Fitting a Minibinder to a HEPN Domain Protein

How does a small protein hold a surface that mixes oily side chains, charges and bare backbone? Nonpolar groups gain from being covered, but each polar group taken out of water needs a new partner. That is the problem posed by this site on a HEPN domain-containing protein from Paenibacillus, and our binder has 67 residues with which to address it.

The target's sequence is: MSFKGDAVKSFLKRAKGKYSAAVYSFENEDYPAAVASLYYSAFQSVSALMIHRDVPENKHTQVRAWVGRELFKQGLISSDLAKMYNRLMDDRQDADYKPTVNITREVVESYFVPVKEFNSIILKMIQQEGLEDLDAFYIN

The starting binder's sequence is: LVERLKDDPEAYDRLLRSPEFKAAFRSADLDALRNIQRYTARFGRKVVVQILAESPEHRALLRRVIA

All structures and outcomes here are computed, and none has been checked by experiment.

The site includes the target's first helix, with Phe3, Asp6, Ala7, Ser10 and Phe11, along with Ile51 and a loop from Asp54 to Asn58. The binder faces it mainly with helices 4, 5 and 6. Substitutions are always in the binder, and each mutant is compared with the reference, the top-ranked design at that point.

What happens with Phe43Tyr in helix 4 and Ile51Thr in helix 5? Predicted affinity falls sharply, and the mutant cannot be placed reliably on the target. Phe43 normally rests against the target's Phe11 and Ile51, while the binder's Ile51 covers target Phe3, Asp6 and Ala7. Both substitutions bring a hydroxyl into largely nonpolar surroundings, which may be costly, but we cannot apportion the blame.

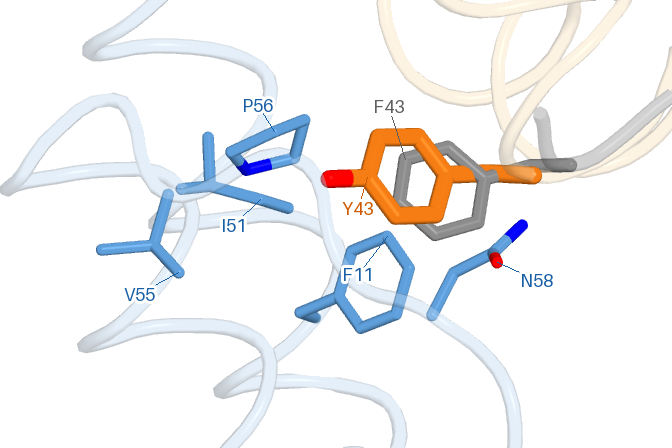
Phe43Tyr beside target Phe11, Ile51 and Pro56, with the old side chain in gray, the new one in orange and target residues in blue. Each close-up shows one of several predicted models, with close polar atoms joined by dashes; the text counts only contacts that most of the models share.

How about Glu54Lys, in helix 5? It is predicted to be very damaging, and no dependable complex emerges. Glu54 makes a hydrogen bond to target Ser10 and a salt bridge with target Lys13. Lysine cannot accept that hydrogen bond and would set one positive charge beside another, a likely explanation.

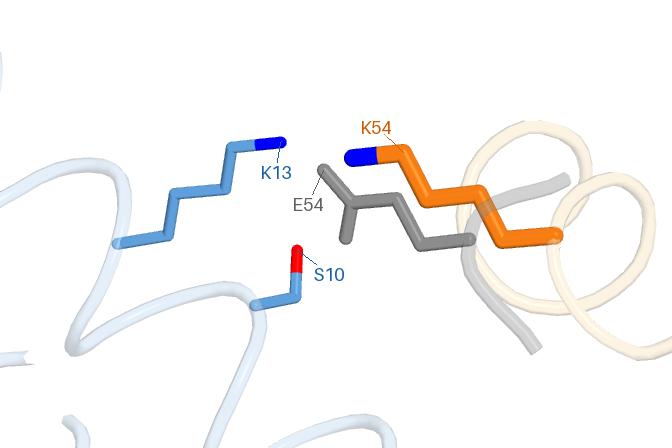
Glu54Lys with target Ser10 and Lys13.

Suppose we combine Asp29Glu, in a loop, with Asn35Ile, in helix 4? The mutant ranks far worse, and its position on the target is uncertain. Asp29 lies against target Ser2 and hydrogen-bonds to the backbone of Phe3, a residue that Asn35 also touches. A longer acid might overshoot its partner, or isoleucine, which branches close to the backbone, might fit poorly in the helix.

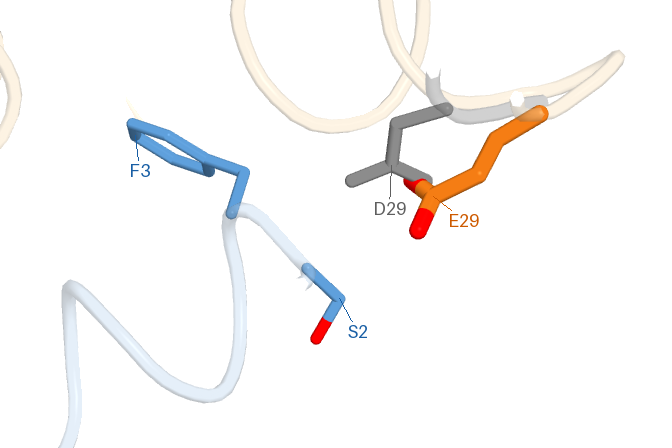
Asp29Glu near target Ser2 and Phe3.

What do Gln50Leu in helix 5 and Glu57Leu in helix 6 do together? They underperform badly in silico, leaving no trustworthy binding arrangement. Gln50 only grazes target Ser10, and the binder's Glu57 hydrogen-bonds to the backbone of target Met1. Leucine side chains make no hydrogen bonds and may be ill suited to these polar edges, though neither substitution is tested alone.

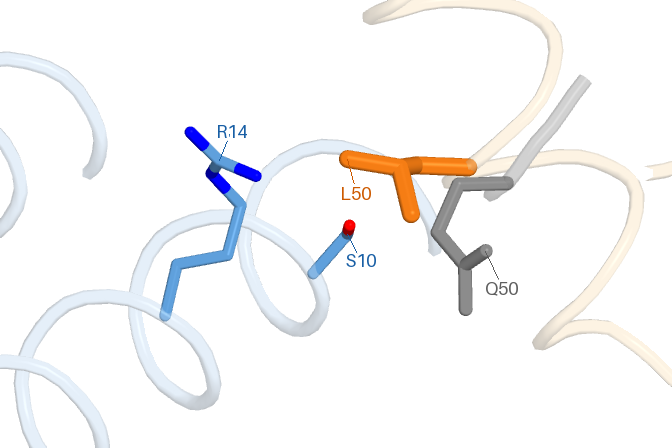
Gln50Leu near target Ser10 and Arg14.

And Arg42Asn with Phe43Ile, neighbors in helix 4? This pair is predicted to be very harmful, with no settled placement on the target. Arg42 reaches along the target's loop, hydrogen-bonding to the backbone of Val55, Pro56 and Glu57. Asparagine is much shorter and uncharged, while isoleucine lacks the flat ring that meets target Phe11, so either could be responsible.

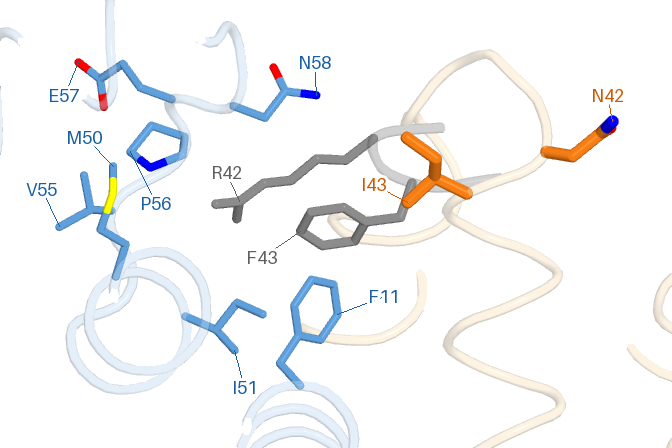
Arg42Asn and Phe43Ile, laid onto the earlier design's pose, with target Phe11, Ile51 and Val55 to Asn58.

What does Phe43Val do by itself? Predicted affinity drops steeply, and again the model finds no convincing complex. Here the loss belongs to one position. Valine is nonpolar but probably too small to span target Phe11 and Ile51, which suggests that hydrophobicity alone is insufficient.

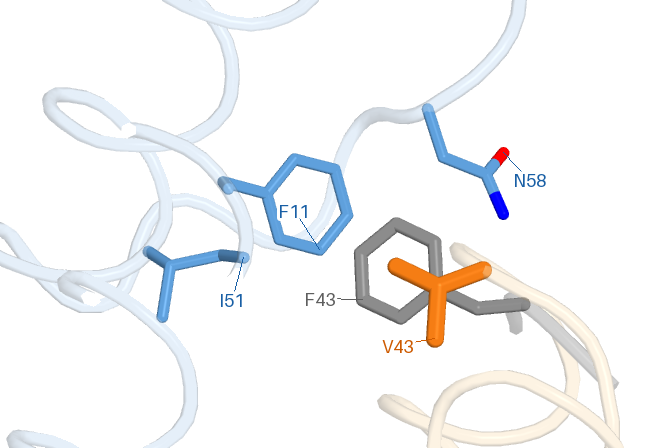
Phe43Val with target Phe11, Ile51 and Asn58.

Where does Arg42Lys leave us? The mutant ranks better and becomes the reference. Lysine keeps the hydrogen bond to the backbone of target Pro56 and the contacts with Pro56 and Asn58, and its own backbone still bonds to Asn58. It gives up arginine's bonds to target Val55 and Glu57, so the contacts do not explain the gain. Perhaps a slimmer side chain that remains long and positive sits more comfortably along the loop.

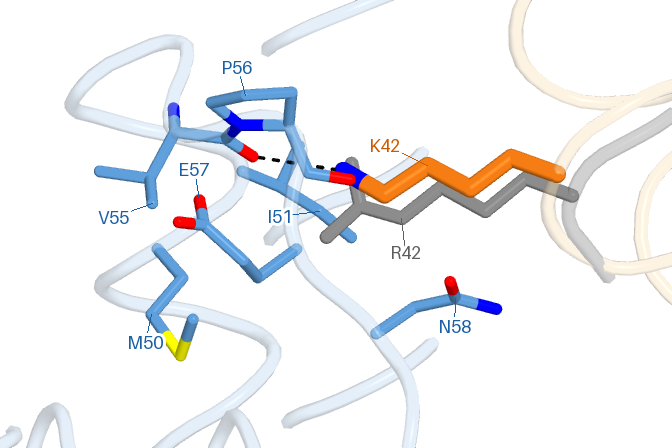
Arg42Lys along target Val55, Pro56, Glu57 and Asn58.

What follows from Leu30Pro, in a loop, together with Asn35Leu? Predicted affinity rises, and both are carried into the new reference. Position 30 has no lasting contact with the target before or after. Leu35 keeps asparagine's contact with target Phe3 and adds Lys4, while the binder's Arg38 and Tyr39 now meet target Pro56, and Lys42 meets target Glu57. Leucine suits both a helix and an aromatic neighbor, but proline may also help by stiffening the loop, so the credit stays with the pair.

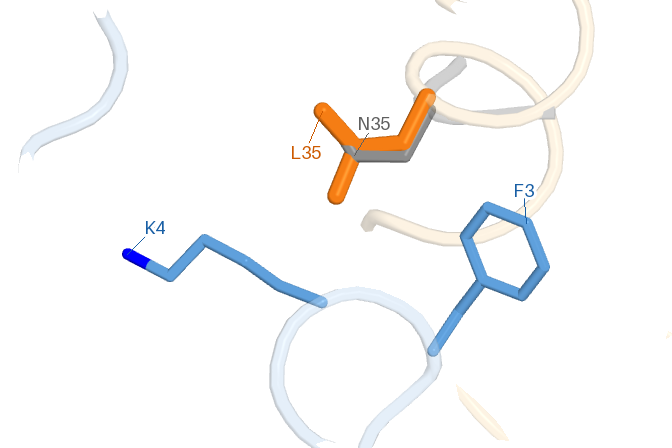
Asn35Leu with target Phe3 and Lys4.

How does Ile36Leu, in helix 4, compare? It underperforms the reference in silico. Either isomer touches target Phe3, but with leucine the binder's Arg38 and Tyr39 leave target Pro56, and Tyr39 also leaves target Ile51. Binder Phe25 gains contact with Phe3 and Lys42 gains hydrogen bonds to the loop backbone, apparently without compensating. Moving a single methyl group seems enough to shift how the helix sits.

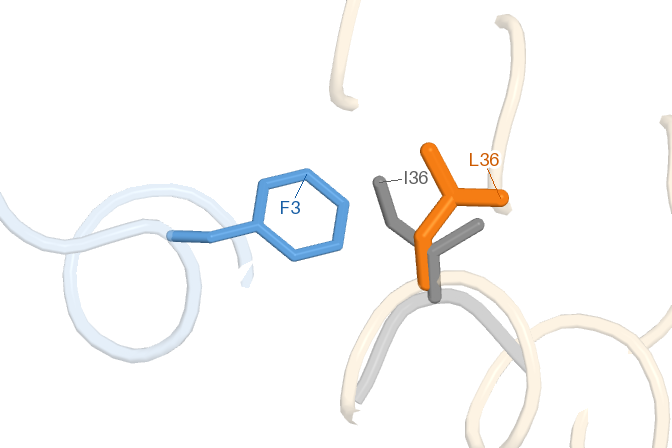
Ile36Leu against target Phe3.

What about Asp29Asn with Ile51Val? The pair is predicted to be harmful. Asn29 loses the hydrogen bond to the backbone of target Phe3 and only brushes the start of that chain. Val51 still covers target Phe3, Asp6 and Ala7 but no longer reaches Ser10, and Lys42 loses its close fit along the target's loop. The missing charge, the missing methyl group or both could account for this.

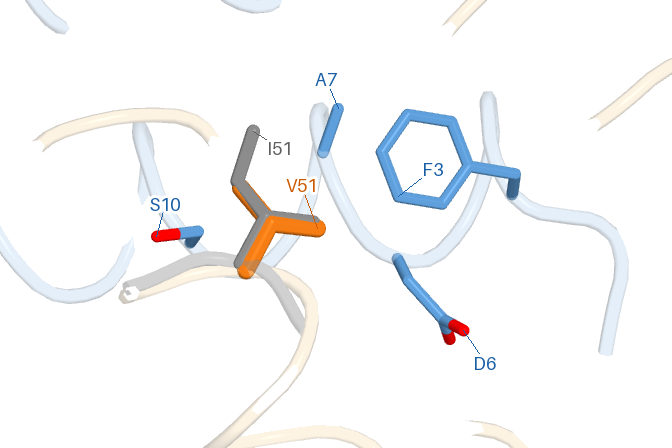
Ile51Val with target Phe3, Asp6, Ala7 and Ser10.

Now take Ile36Val and Tyr39Trp, both in helix 4: how do they fare? The mutant ranks far worse. Val36 still meets target Phe3, and Trp39 keeps tyrosine's contacts with target Phe3, Ala7 and Ile51 while trading Pro56 for Lys4. Elsewhere, Phe43 comes away from target Phe11 and Asp29 from target Ser2. The bulkier ring may be displacing its neighbors, although the smaller valine could also alter the fit.

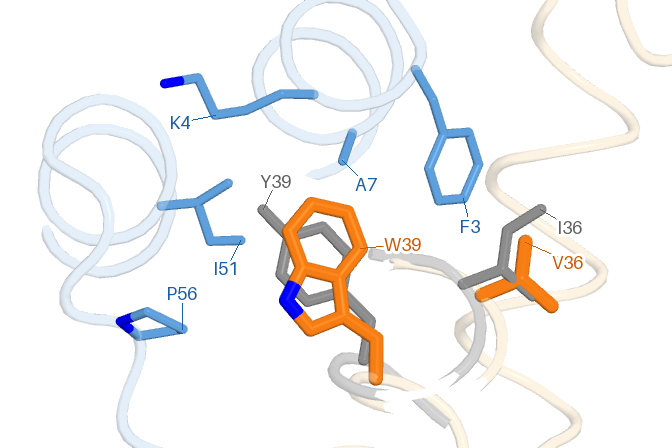
Ile36Val and Tyr39Trp with target Phe3, Lys4, Ala7, Ile51 and Pro56.

What is the effect of Leu35Thr with Phe43His? Predicted affinity falls a long way. Thr35 retains target Phe3 but loses Lys4. In the reference, Phe43 fits among target Phe11, Ile51, Pro56, Glu57 and Asn58, whereas histidine makes only glancing contact there. Both replacements are smaller and more polar, and probably cover these surfaces less well.

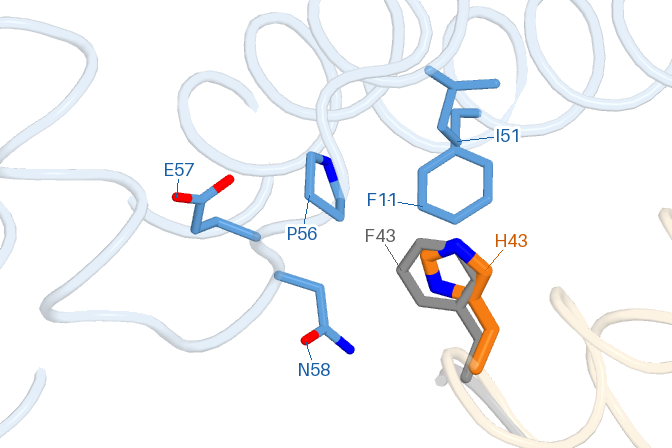
Phe43His among target Phe11, Ile51, Pro56, Glu57 and Asn58.

And Lys6Arg, over in helix 1? It is predicted to be harmless, with the ranking essentially unchanged, and the reference keeps lysine. Neither side chain stays in touch with the target, and the positive charge is preserved, so the interface has little reason to respond.

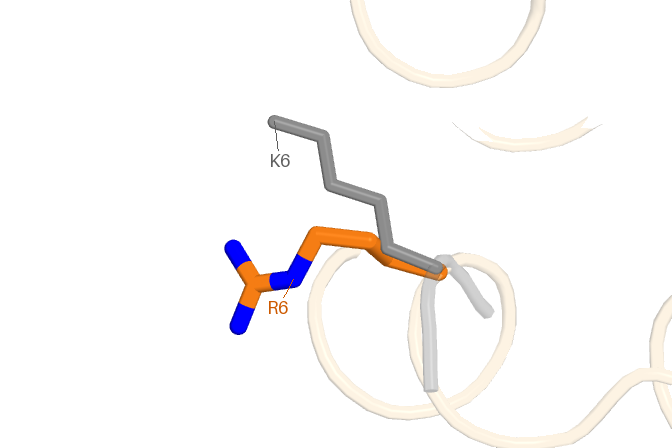
Lys6Arg, with no target residue close enough to be drawn.

What comes of pairing Phe43His with Gln50Glu? The mutant underperforms by a wide margin in silico. Glu50 turns a faint contact with target Arg14 into a salt bridge, but His43 keeps only target Phe11 and Asn58, and Arg38 and Tyr39 lose target Pro56. Histidine is the common feature of two poor mutants and so the likelier culprit. The value of the salt bridge alone remains unknown.

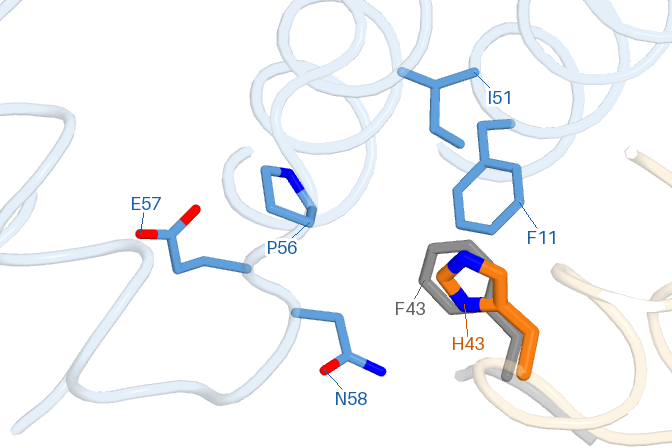
Phe43His with target Phe11, Ile51 and Pro56 to Asn58.

What should we expect from Pro9Asp in helix 2 and His58Trp in helix 6? Together they are predicted to be advantageous, and this mutant takes over as the reference. Position 9 stays clear of the interface. Trp58 preserves histidine's contacts with target Phe3 and Asp6, including the hydrogen bond to Asp6, and extends over Met1 and Ser2. Binder Ala28 also meets target Met1, though Asp29 leaves Ser2 and the binder's Glu57 ends up near the like-charged Asp6. A broader ring that still donates a hydrogen bond is a plausible cause, but Asp9 may contribute through the binder's fold.

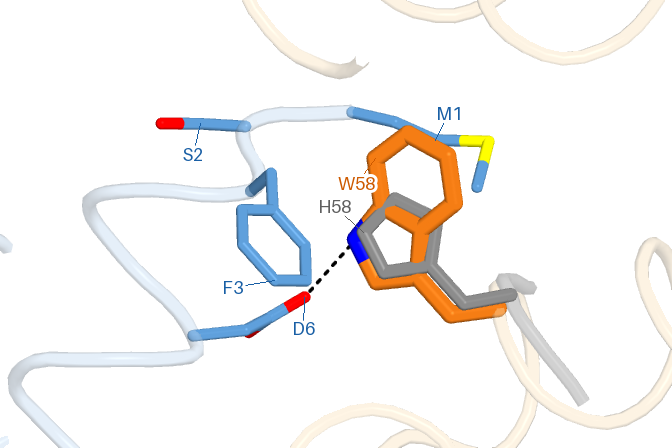
His58Trp with target Met1, Ser2, Phe3 and Asp6.

What does Glu57Lys do in this setting? It ranks about level with the reference and is not kept. Lysine removes the like-charge encounter with target Asp6 and hydrogen-bonds to the backbone of Met1. However, Ala28 and Trp58 lose target Met1, and Trp58 also loses Ser2, so the effects may cancel.

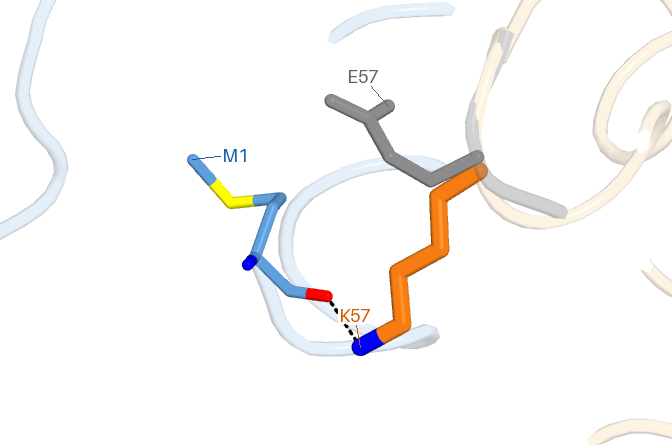
Glu57Lys beside target Met1.

How do Arg38His in helix 4 and Leu52Met in helix 5 work out? They are predicted to be tolerated, with no real change in rank, and the reference stands. His38 gives up arginine's hydrogen bond to the backbone of target Asp54 and its contact with Pro56, while Met52 touches target Phe3 as leucine does. Tyr39 loses some contacts, and Lys42 gains a hydrogen bond to the Pro56 backbone. Arg38 looks dispensable, unless methionine is offsetting its loss.

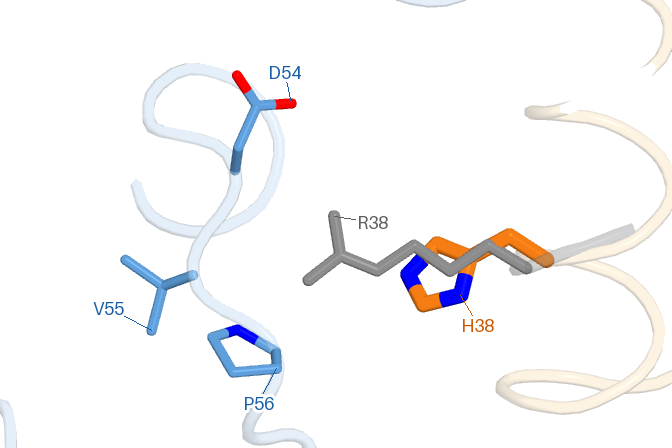
Arg38His near target Asp54, Val55 and Pro56.

What about Val48Phe, in helix 5? Predicted affinity falls, and the substitution is dropped. Valine scarcely reaches target Phe3, and the new ring makes full contact with it. Yet Leu52 loses Phe3, the binder's Ile51 loses target Ser10, and Ala28 loses target Met1. The space around Phe3 appears well filled already, so extra bulk probably displaces useful contacts.

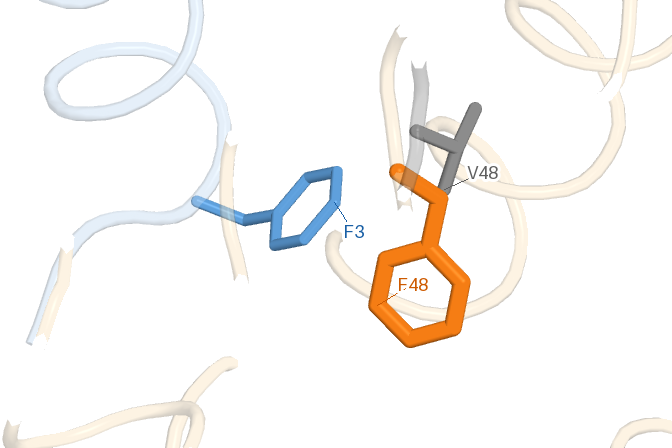
Val48Phe next to target Phe3.

The best design overall carries Pro9Asp, Leu30Pro, Asn35Leu, Arg42Lys and His58Trp. It ranks far better than the start, and its interface is predicted with confidence.

Its sequence is: LVERLKDDDEAYDRLLRSPEFKAAFRSADPDALRLIQRYTAKFGRKVVVQILAESPEWRALLRRVIA

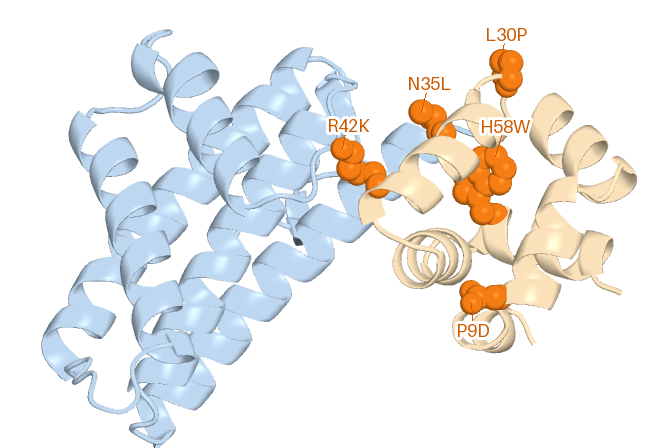
The whole final complex, with the target in pale blue, the binder in pale orange and the side chains that differ from the start as orange spheres.

So what does this target want from a binder? The predictions favor a fitted, largely nonpolar enclosure for its Phe3, built from the binder's Leu35, Ile36, Tyr39, Ile51, Leu52 and Trp58, with the last also donating a hydrogen bond to target Asp6. They favor phenylalanine at binder position 43, spanning target Phe11, Ile51 and the adjacent loop, and a long, positive side chain at 42, preferably lysine, which in the final model forms a salt bridge with target Glu57. At the edges they favor keeping Asp29 against the backbone of target Phe3 and Glu54 beside target Ser10.

Binder positions 6, 38, 52 and 57 appear to allow some variation. The predictions argue against a smaller or more polar residue at 43, a positive charge at 54, reshaping Ile36 or adding bulk at 48. More tentatively, because these changes come only in pairs, they also discourage enlarging Tyr39 or trimming the binder's Ile51.